A methionine on one of the target's helices lay among the binder's contacts, with a neighbouring valine and alanine on one side and a loop bearing proline and glutamine on the other. The target was a methyltransferase type 12 domain-containing protein from Bacteroidota, possibly a single domain of it, and the binder was a nanobody. However reasonable they look, all structures and binding effects here were computed, not measured.

Target sequence: METIDTIKLLGQVPNQAPQVWADIGAGTGVFTVALQMLLAPQSTVWAVDKNPHVLWSLPKQNEVNISVEEGNFERAMDLPLFDGIVMANALHYATDPAVVLQNVLQHLKPSGTFILIEYDTSIPNPPWVPYPVSLAHFQKLASQLGLNSPKELHRVSSQYGQNSIYSVSCQSLQKS

Starting nanobody: EVQLVESGGGLVQAGGSLRLSCVASGILSEDGFTAWYRQPPGNERDWVATILSDLTKYADSVKGRFTVSRDNAKNTLYLQMNSLEPEDTATYYCWDQANMIWGQGTLVTVSS

Co-folded model of the target and the binder:
């Protein structure tokens, strides 16, 4: 993949009123910064990663604050409820994605938006993409976890076996 | 190993224009955000503008007067500053998200 269109992968996020979003498995903060650019001023992005060191260096942009938190999405996390959650290129490290998603989605408000960004393949490529989550696999997981049908936001070419990177959004079907 | 060097600052009369350049020693990532910040004398560093691909965003105080752009062939980020006001006086820094680095800064002084 020559270029990742980070903004297009996030699709249309709310930009008319302040929101609180999380970037779970934020890494170096590419999608944290993208959320800063897309969300309304006075919003907050929680950048959550096992190794958050570089995230503390991210500067404020667009009047959107960053709250950096050390967290392991395979274990309980001390996080608030979010209007939206992004997991980008993080879920494929989980041997049991259903357990991880259940853990993460407990922090999503009713009617909140979950966005997944992953490689659309079922073929492992360790150590980089050891447990891939194809779109078809995620659609099954979403049904099992009480999410509505995932809607594809964007798709880009990938250098990994020429598989695409997809993004999807969905919302909890649980009533408040 | 990527280093950023700003240039183009100087003394200018209110209402004037300047173009700042930020030259990178390595290739700037198209996937990473690049941005301009400024630090007025005695104040904190404030966000000015950010560019990623087609997306540009500006602080309210500079909208309509400043334009950020990027020339990938020259490995250079620009800030075109028009209709300058004394409140624009600051050291201007470029920032590259992919490498998490700042430039050294270039001073802009806007006189009445």
């Amino acid at each position: 993949m020559e270029t990742i269109d980070t903004i297009k992968l996030l699709g249309q996020v709310p930009n008319q009123a302040p929101q609180v979003w999380a970037d779970i498995g934020a890494g170096t903060g590419v999608f944290t910064v993208a959320l800063q650019m897309l969300l309304a001023p006075q919003s907050t992005v929680w950048a959550v990663d096992k190794n958050p060191h570089v995230l503390w260096s991210l500067p404020k942009q667009n009047e959107v604050n960053i709250s950096v938190e050390e967290g392991n999405f395979e274990r309980a996390m001390d996080l608030p409820l979010f209007d939206g959650i992004v997991m980008a290129n993080a879920l494929h490290y989980a041997t049991d994605p259903a357990v991880v998603l259940q853990n993460v989605l407990q922090h999503l408000k009713p009617s909140g938006t979950f966005i997944l960004i992953e490689y659309d393949t079922s073929i492992p490529n360790p150590p980089w993409v050891p447990y891939p989550v194809s779109l078809a696999h995620f659609q099954k997981l979403a049904s099992q976890l009480g999410l509505n049908s995932p809607k594809e936001l964007h798709r880009v070419s990938s250098q990994y076996g020429q598989n695409s990177i997809y993004s999807v959004s969905c919302q909890s079907l649980q009533k408040s | 190993e990527v280093q950023l060097v700003e240039s183009g600052g100087g003394l200018v009369q209110a209402g004037g224009s300047l173009r700042l350049s930020c030259v990178a020693s390595g290739i700037l990532s198209e996937d990473g955000f690049t941005a301009w910040y400024r630090q007025p004398p005695g104040n904190e560093r404030d966000w000015v503008a950010t560019i990623l691909s087609d997306l540009t965003k500006y602080a309210d105080s500079v909208k309509g007067r400043f334009t950020v752009s990027r020339d990938n062939a020259k490995n250079t980020l620009y800030l075109q500053m028009n209709s300058l006001e004394p409140e624009d006086t600051a050291t201007y820094y470029c920032w590259d998200q992919a490498n998490m680095i700042w430039g050294q800064g270039t001073l802009v002084t806007v006189s009445s």

Numbering runs sequentially along each chain, not by an antibody scheme, and all mutations were made in the binder. At the start, its CDR1 residue Phe33 lay against the target's Val33, Ala34 and Met37, while Thr50, Leu55 and Lys57 of CDR2 also gathered around Met37. Framework residues Tyr37, Trp47 and Trp102 met the target loop from Pro59 to Asn62. CDR3 reached the target's Leu58 and Pro59 through Trp95, and the Thr28 backbone through Gln97.

Introducing glycine 32 to glutamate in CDR1 and leucine 55 to phenylalanine in CDR2 raised predicted binding. Position 32 had no steady contact before or after, while Phe55 covered the target's Ile7 and Met37, as leucine had. The larger ring may have suited that nonpolar patch, though the mutations were not tested apart. This mutant became the running best.

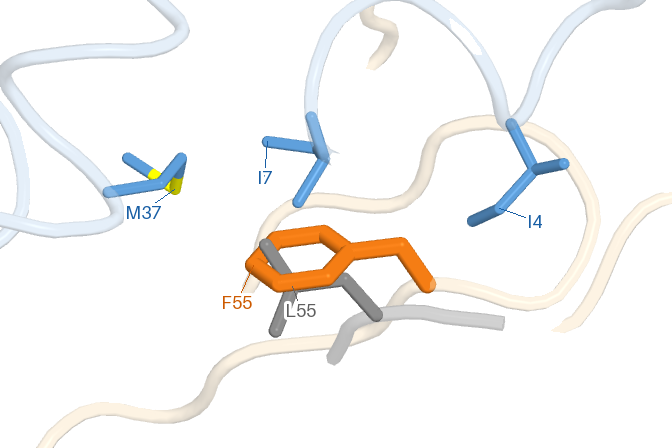
Leucine 55 to phenylalanine near the target's Ile7 and Met37, with the old side chain gray, the new one orange and target residues blue. In every panel, a dashed line is a polar contact in that particular model; only those that persist from model to model count as bonds in the text.

When phenylalanine 33 to leucine and serine 53 to glutamate were applied, modelled binding weakened sharply. Leu33 met the target's Thr3 instead of Ile7, Val33 and Ala34. In CDR2, Glu53 gave up serine's hydrogen bond to Thr3 and rested on Ile4. Either change could have been responsible, and neither was kept.

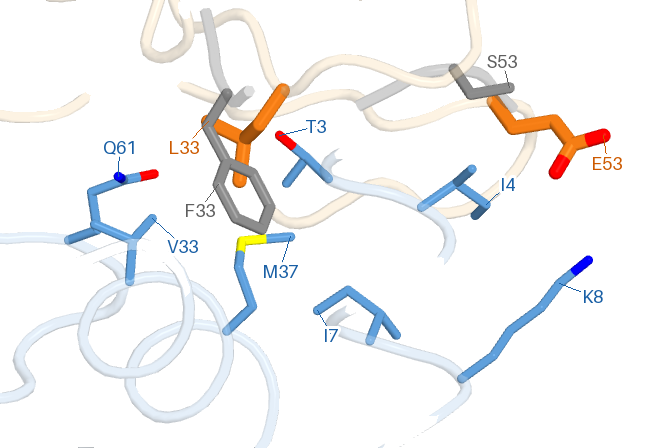
Phenylalanine 33 to leucine and serine 53 to glutamate near the target's Thr3, Ile4, Ile7 and Val33.

With phenylalanine 33 to leucine and serine 53 to histidine in place, the binder was predicted to bind far worse. Leu33 only grazed the target, and His53 likewise traded the Thr3 hydrogen bond for contact with Ile4. The same losses with an uncharged partner suggested that glutamate's charge had not been the whole problem.

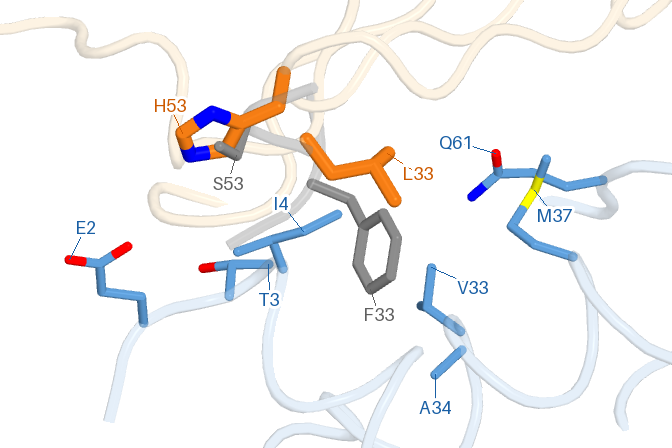
Phenylalanine 33 to leucine and serine 53 to histidine near the target's Thr3, Ile4 and Val33.

The mutant combining phenylalanine 55 to valine with tryptophan 95 to asparagine lost much of its predicted affinity. It could not be placed reliably on the target, so its contacts were unknown. Both mutations removed large rings from nonpolar surfaces, the target's Ile7 and Met37 on one side and Leu58 and Pro59 on the other.

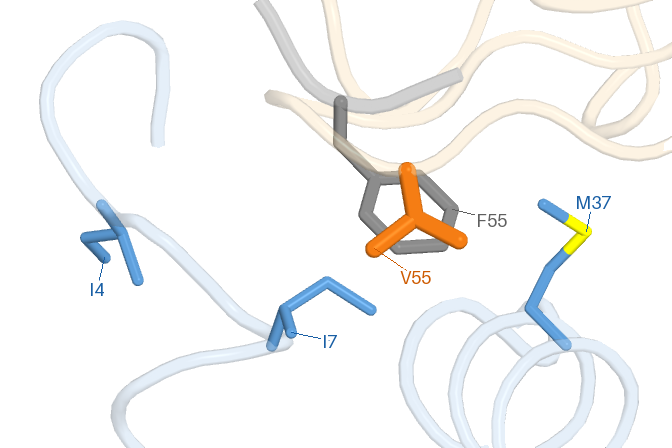
Phenylalanine 55 to valine near the target's Ile4, Ile7 and Met37.

Introducing threonine 50 to isoleucine and tryptophan 95 to methionine lowered computed binding greatly, again leaving no trustworthy pose. Isoleucine could not supply threonine's hydrogen bond to the target's Gln61, and methionine lacked tryptophan's broad face for Leu58 and Pro59. Their separate costs were unresolved.

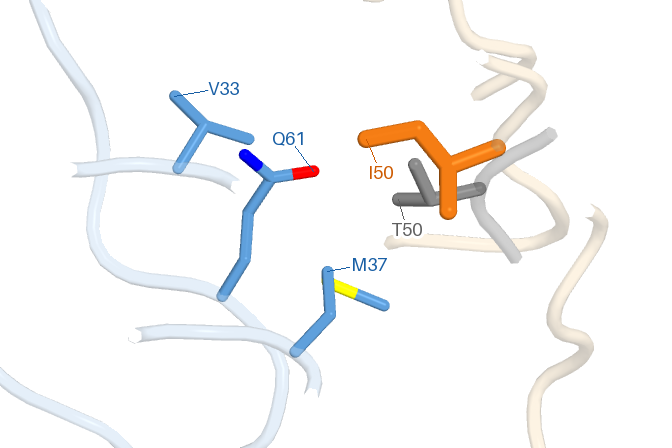
Threonine 50 to isoleucine near the target's Val33, Met37 and Gln61.

When phenylalanine 33 to tyrosine and lysine 57 to glutamine were applied, predicted binding weakened. Tyr33 kept the target's Val33 but exchanged Ile7 and Ala34 for Thr3, perhaps because its hydroxyl fitted poorly among nonpolar groups. Gln57 preserved the hydrogen bond to the target's Met37 backbone but lost Asn62. The running best was unchanged.

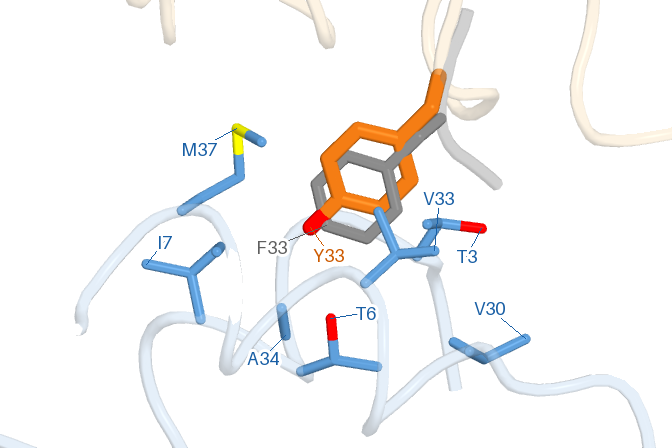
Phenylalanine 33 to tyrosine near the target's Thr3, Ile7, Val33 and Ala34.

With glutamine 97 to histidine in CDR3, the binder was expected to bind better. His97 retained the hydrogen bond to the target's Thr28 backbone and the contact with Val30, though not with Val33, and the binder's Met100 regained the target's Val54. A stiffer ring may have held the hydrogen-bonding group more steadily. This mutant became the running best.

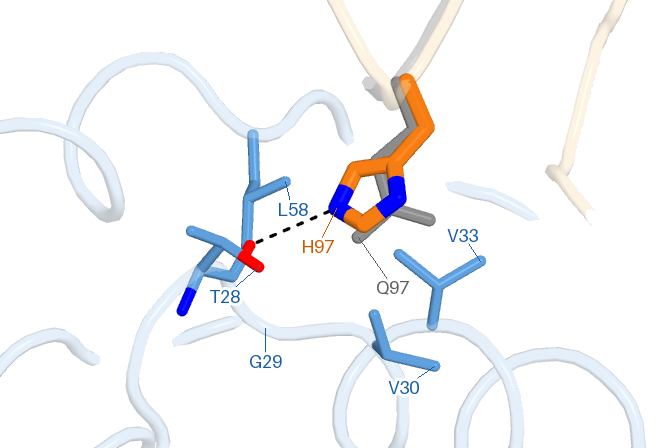
Glutamine 97 to histidine near the target's Thr28, Val30 and Val33.

The mutant carrying threonine 50 to valine and serine 53 to histidine lost a great deal of modelled affinity. Val50 still touched the target's Met37 but could not hydrogen-bond to Gln61, and the binder's Trp47 lost its bond to Gln61 too. His53 exchanged the hydrogen bond to the target's Thr3 for one to the Ile4 backbone, which evidently did not rescue the pair.

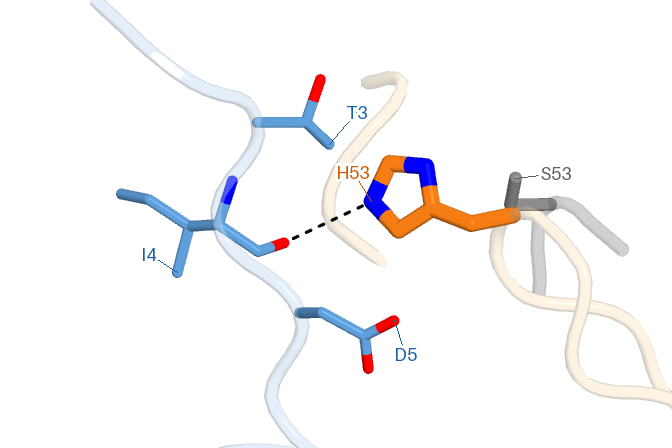
Serine 53 to histidine near the target's Thr3, Ile4 and Asp5.

Introducing phenylalanine 33 to tryptophan and tryptophan 95 to tyrosine lowered predicted binding steeply. Trp33 kept the target's Ile7, Val33 and Ala34 and added Met37, so its contacts showed no obvious defect. Tyr95 held the target's Pro59 but no longer reached Leu58.

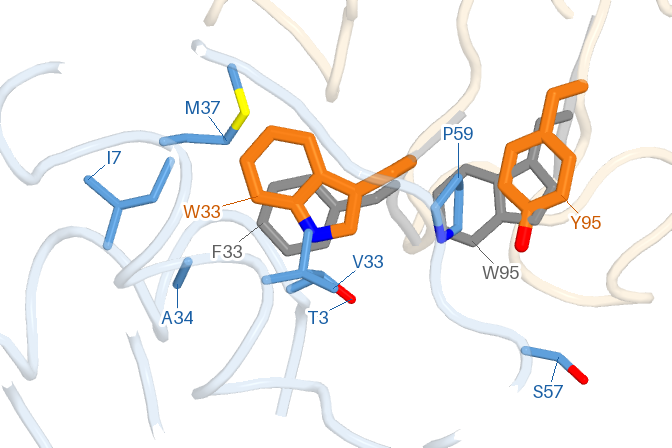
Phenylalanine 33 to tryptophan and tryptophan 95 to tyrosine near the target's Val33, Met37 and Pro59.

When tryptophan 95 to tyrosine was applied alone, computed binding also weakened severely. Tyr95 again missed the target's Leu58, and the binder's His97 lost its hold on the target's Thr28 and Val30. This mutation was thus enough for a large loss, leaving the effect of Trp33 open. Tryptophan's double ring probably both spanned the loop and supported CDR3.

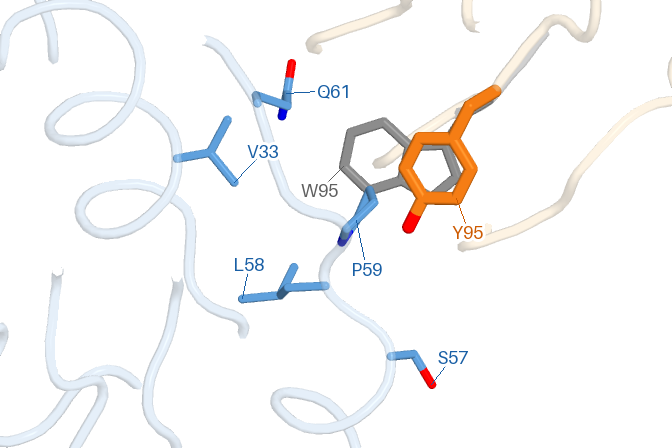
Tryptophan 95 to tyrosine near the target's Leu58 and Pro59.

With alanine 35 to aspartate in CDR1 and leucine 52 to phenylalanine in CDR2, the binder was predicted to bind far worse, and no dependable pose emerged. Ala35 had only brushed the target's Gln61, and Leu52 its Thr6 and Ile7. A partly buried charge or an oversized ring might have been at fault, but those faint contacts did not explain the result.

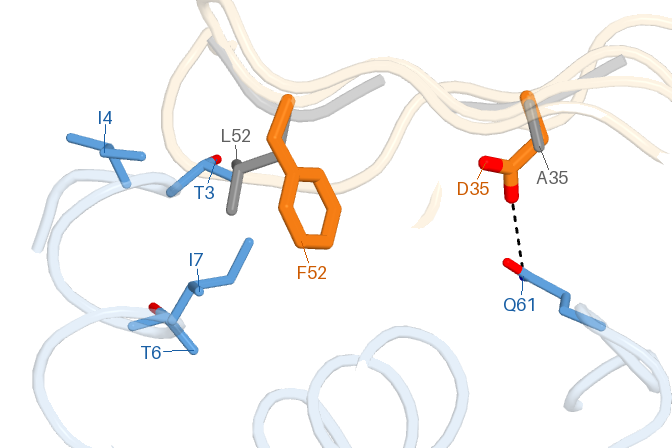
Alanine 35 to aspartate and leucine 52 to phenylalanine near the target's Thr6, Ile7 and Gln61.

The mutant pairing threonine 50 to valine with aspartate 54 to tyrosine lost much of its expected affinity and had no reliable placement. Asp54, in CDR2, had made no steady target contact. Valine again removed the hydroxyl that bonded to the target's Gln61, a likely cost, although the tyrosine could also have contributed.

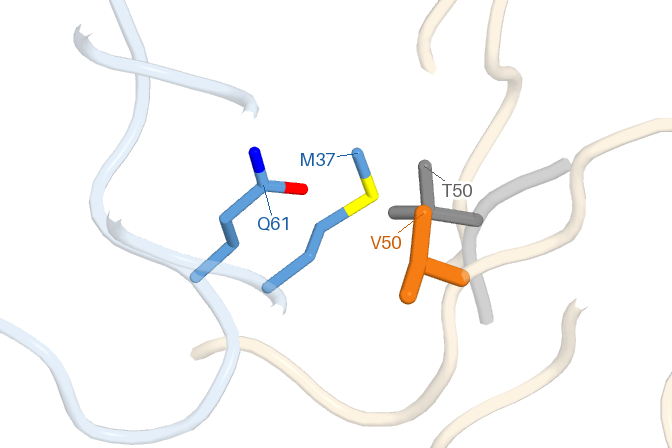
Threonine 50 to valine near the target's Met37 and Gln61.

Introducing phenylalanine 55 to glutamine lowered modelled binding drastically. Gln55 touched the target's Ile7 but not Met37, and the binder's Trp47 also slipped off Met37. A flexible polar amide was presumably poor cover for this hydrophobic patch.

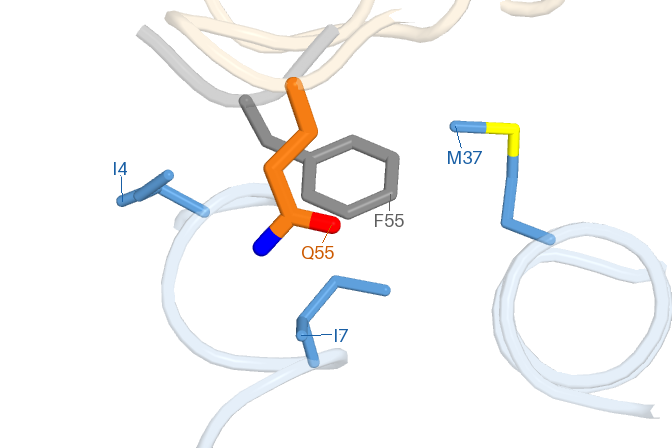
Phenylalanine 55 to glutamine near the target's Ile7 and Met37.

When serine 53 to asparagine and histidine 97 to valine were applied, predicted binding fell a long way. Asn53 lost the hydrogen bond to the target's Thr3 and moved to Ile4. Val97 shifted from the target's Val30 to Val33 and had no polar group for the Thr28 backbone. Each mutation removed a hydrogen bond, so neither could be singled out.

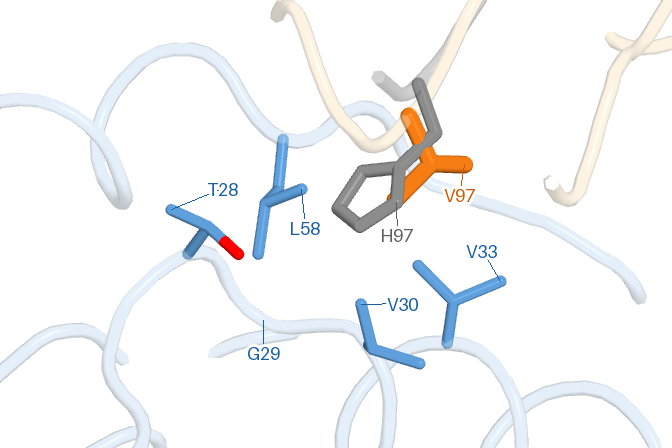
Histidine 97 to valine near the target's Thr28, Val30 and Val33.

With glutamate 30 to threonine and glutamate 32 to aspartate in CDR1, the binder was expected to bind better. Position 30 lost a faint touch on the target's Thr3, and Asp32 gained one on Val30. These contacts did not explain the gain, though shedding a negative charge near the target's Glu2 might have helped. This mutant became the running best.

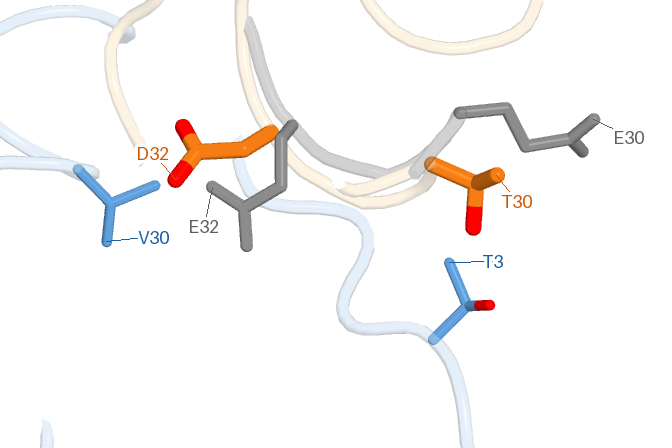
Glutamate 30 to threonine and glutamate 32 to aspartate near the target's Thr3 and Val30.

The threonine 50 to serine mutant lost a large part of its predicted affinity. Ser50 kept both the contact with the target's Met37 and the hydrogen bond to Gln61. However, the binder's Phe33 shifted from the target's Ile7 and Ala34 toward Met37 and Gln61, and Trp47 left Met37. Threonine's methyl group seemed to help hold its aromatic neighbours in place.

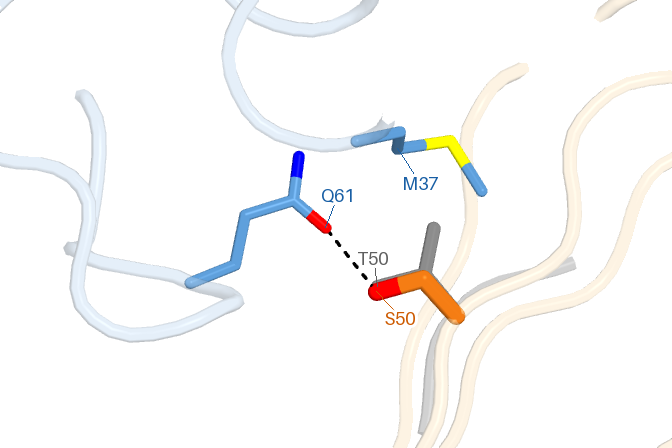
Threonine 50 to serine near the target's Met37 and Gln61.

Introducing phenylalanine 55 to methionine and histidine 97 to isoleucine lowered computed binding heavily. Met55 kept the target's Met37 but lost Ile7. Ile97 lay against the target's Val33 and Leu58, giving up Val30 and the Thr28 hydrogen bond. Its new nonpolar contacts apparently could not offset the combined losses.

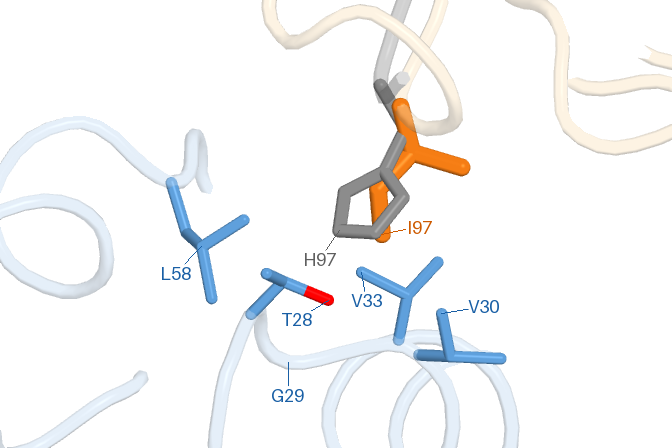
Histidine 97 to isoleucine near the target's Thr28, Val30, Val33 and Leu58.

When leucine 52 to glutamine was applied, predicted binding stayed about the same. Gln52 formed a hydrogen bond to the target's Thr6, which leucine had only skimmed. At the interface edge, that bond may simply have replaced one to water. The mutation was not carried forward.

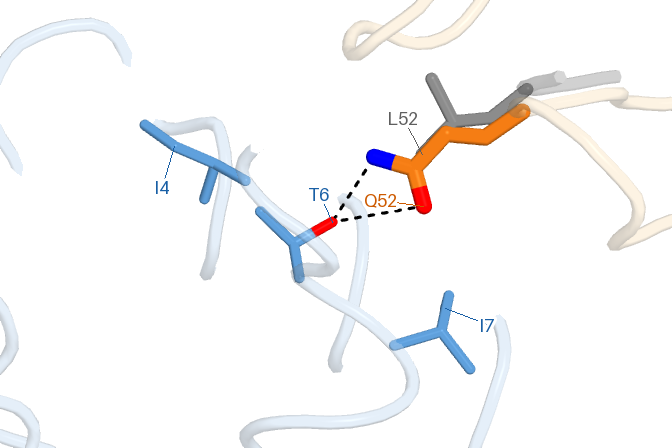
Leucine 52 to glutamine near the target's Thr6 and Ile7.

The best design overall carried glutamate 30 to threonine, glycine 32 to aspartate, leucine 55 to phenylalanine and glutamine 97 to histidine. Its interface was confidently modelled, and it was predicted to bind far better than the start.

Final nanobody: EVQLVESGGGLVQAGGSLRLSCVASGILSTDDFTAWYRQPPGNERDWVATILSDFTKYADSVKGRFTVSRDNAKNTLYLQMNSLEPEDTATYYCWDHANMIWGQGTLVTVSS

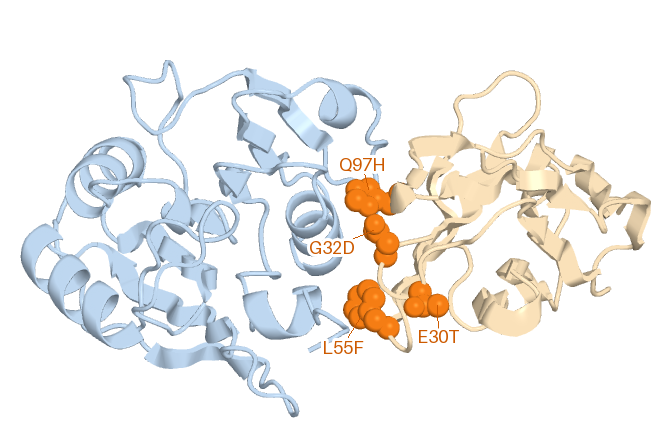
The whole final complex, with the target pale blue, the binder pale orange and side chains that differ from the start as orange spheres.

The predictions favored broad nonpolar cover of the target's Ile7, Val33, Ala34 and Met37, supplied by the binder's Phe33 and Phe55, with Trp95 spanning the target's Leu58 and Pro59. Binder position 50 did best as threonine, which offered both a hydroxyl for the target's Gln61 and a methyl for packing. Position 97 did best as histidine, hydrogen-bonding to the target's Thr28 backbone. The binder's Tyr37, Trp47, Lys57, Met100 and Trp102 completed the interface, though none was tested alone.

The predictions argued against a smaller ring at binder position 95, a polar side chain at 55, and even the conservative serine at 50. Mutants that replaced Phe33, enlarged Ser53 or made position 97 aliphatic also fared poorly, but always alongside another mutation. The predicted room for change lay at the rim, at binder positions 30, 32 and 52.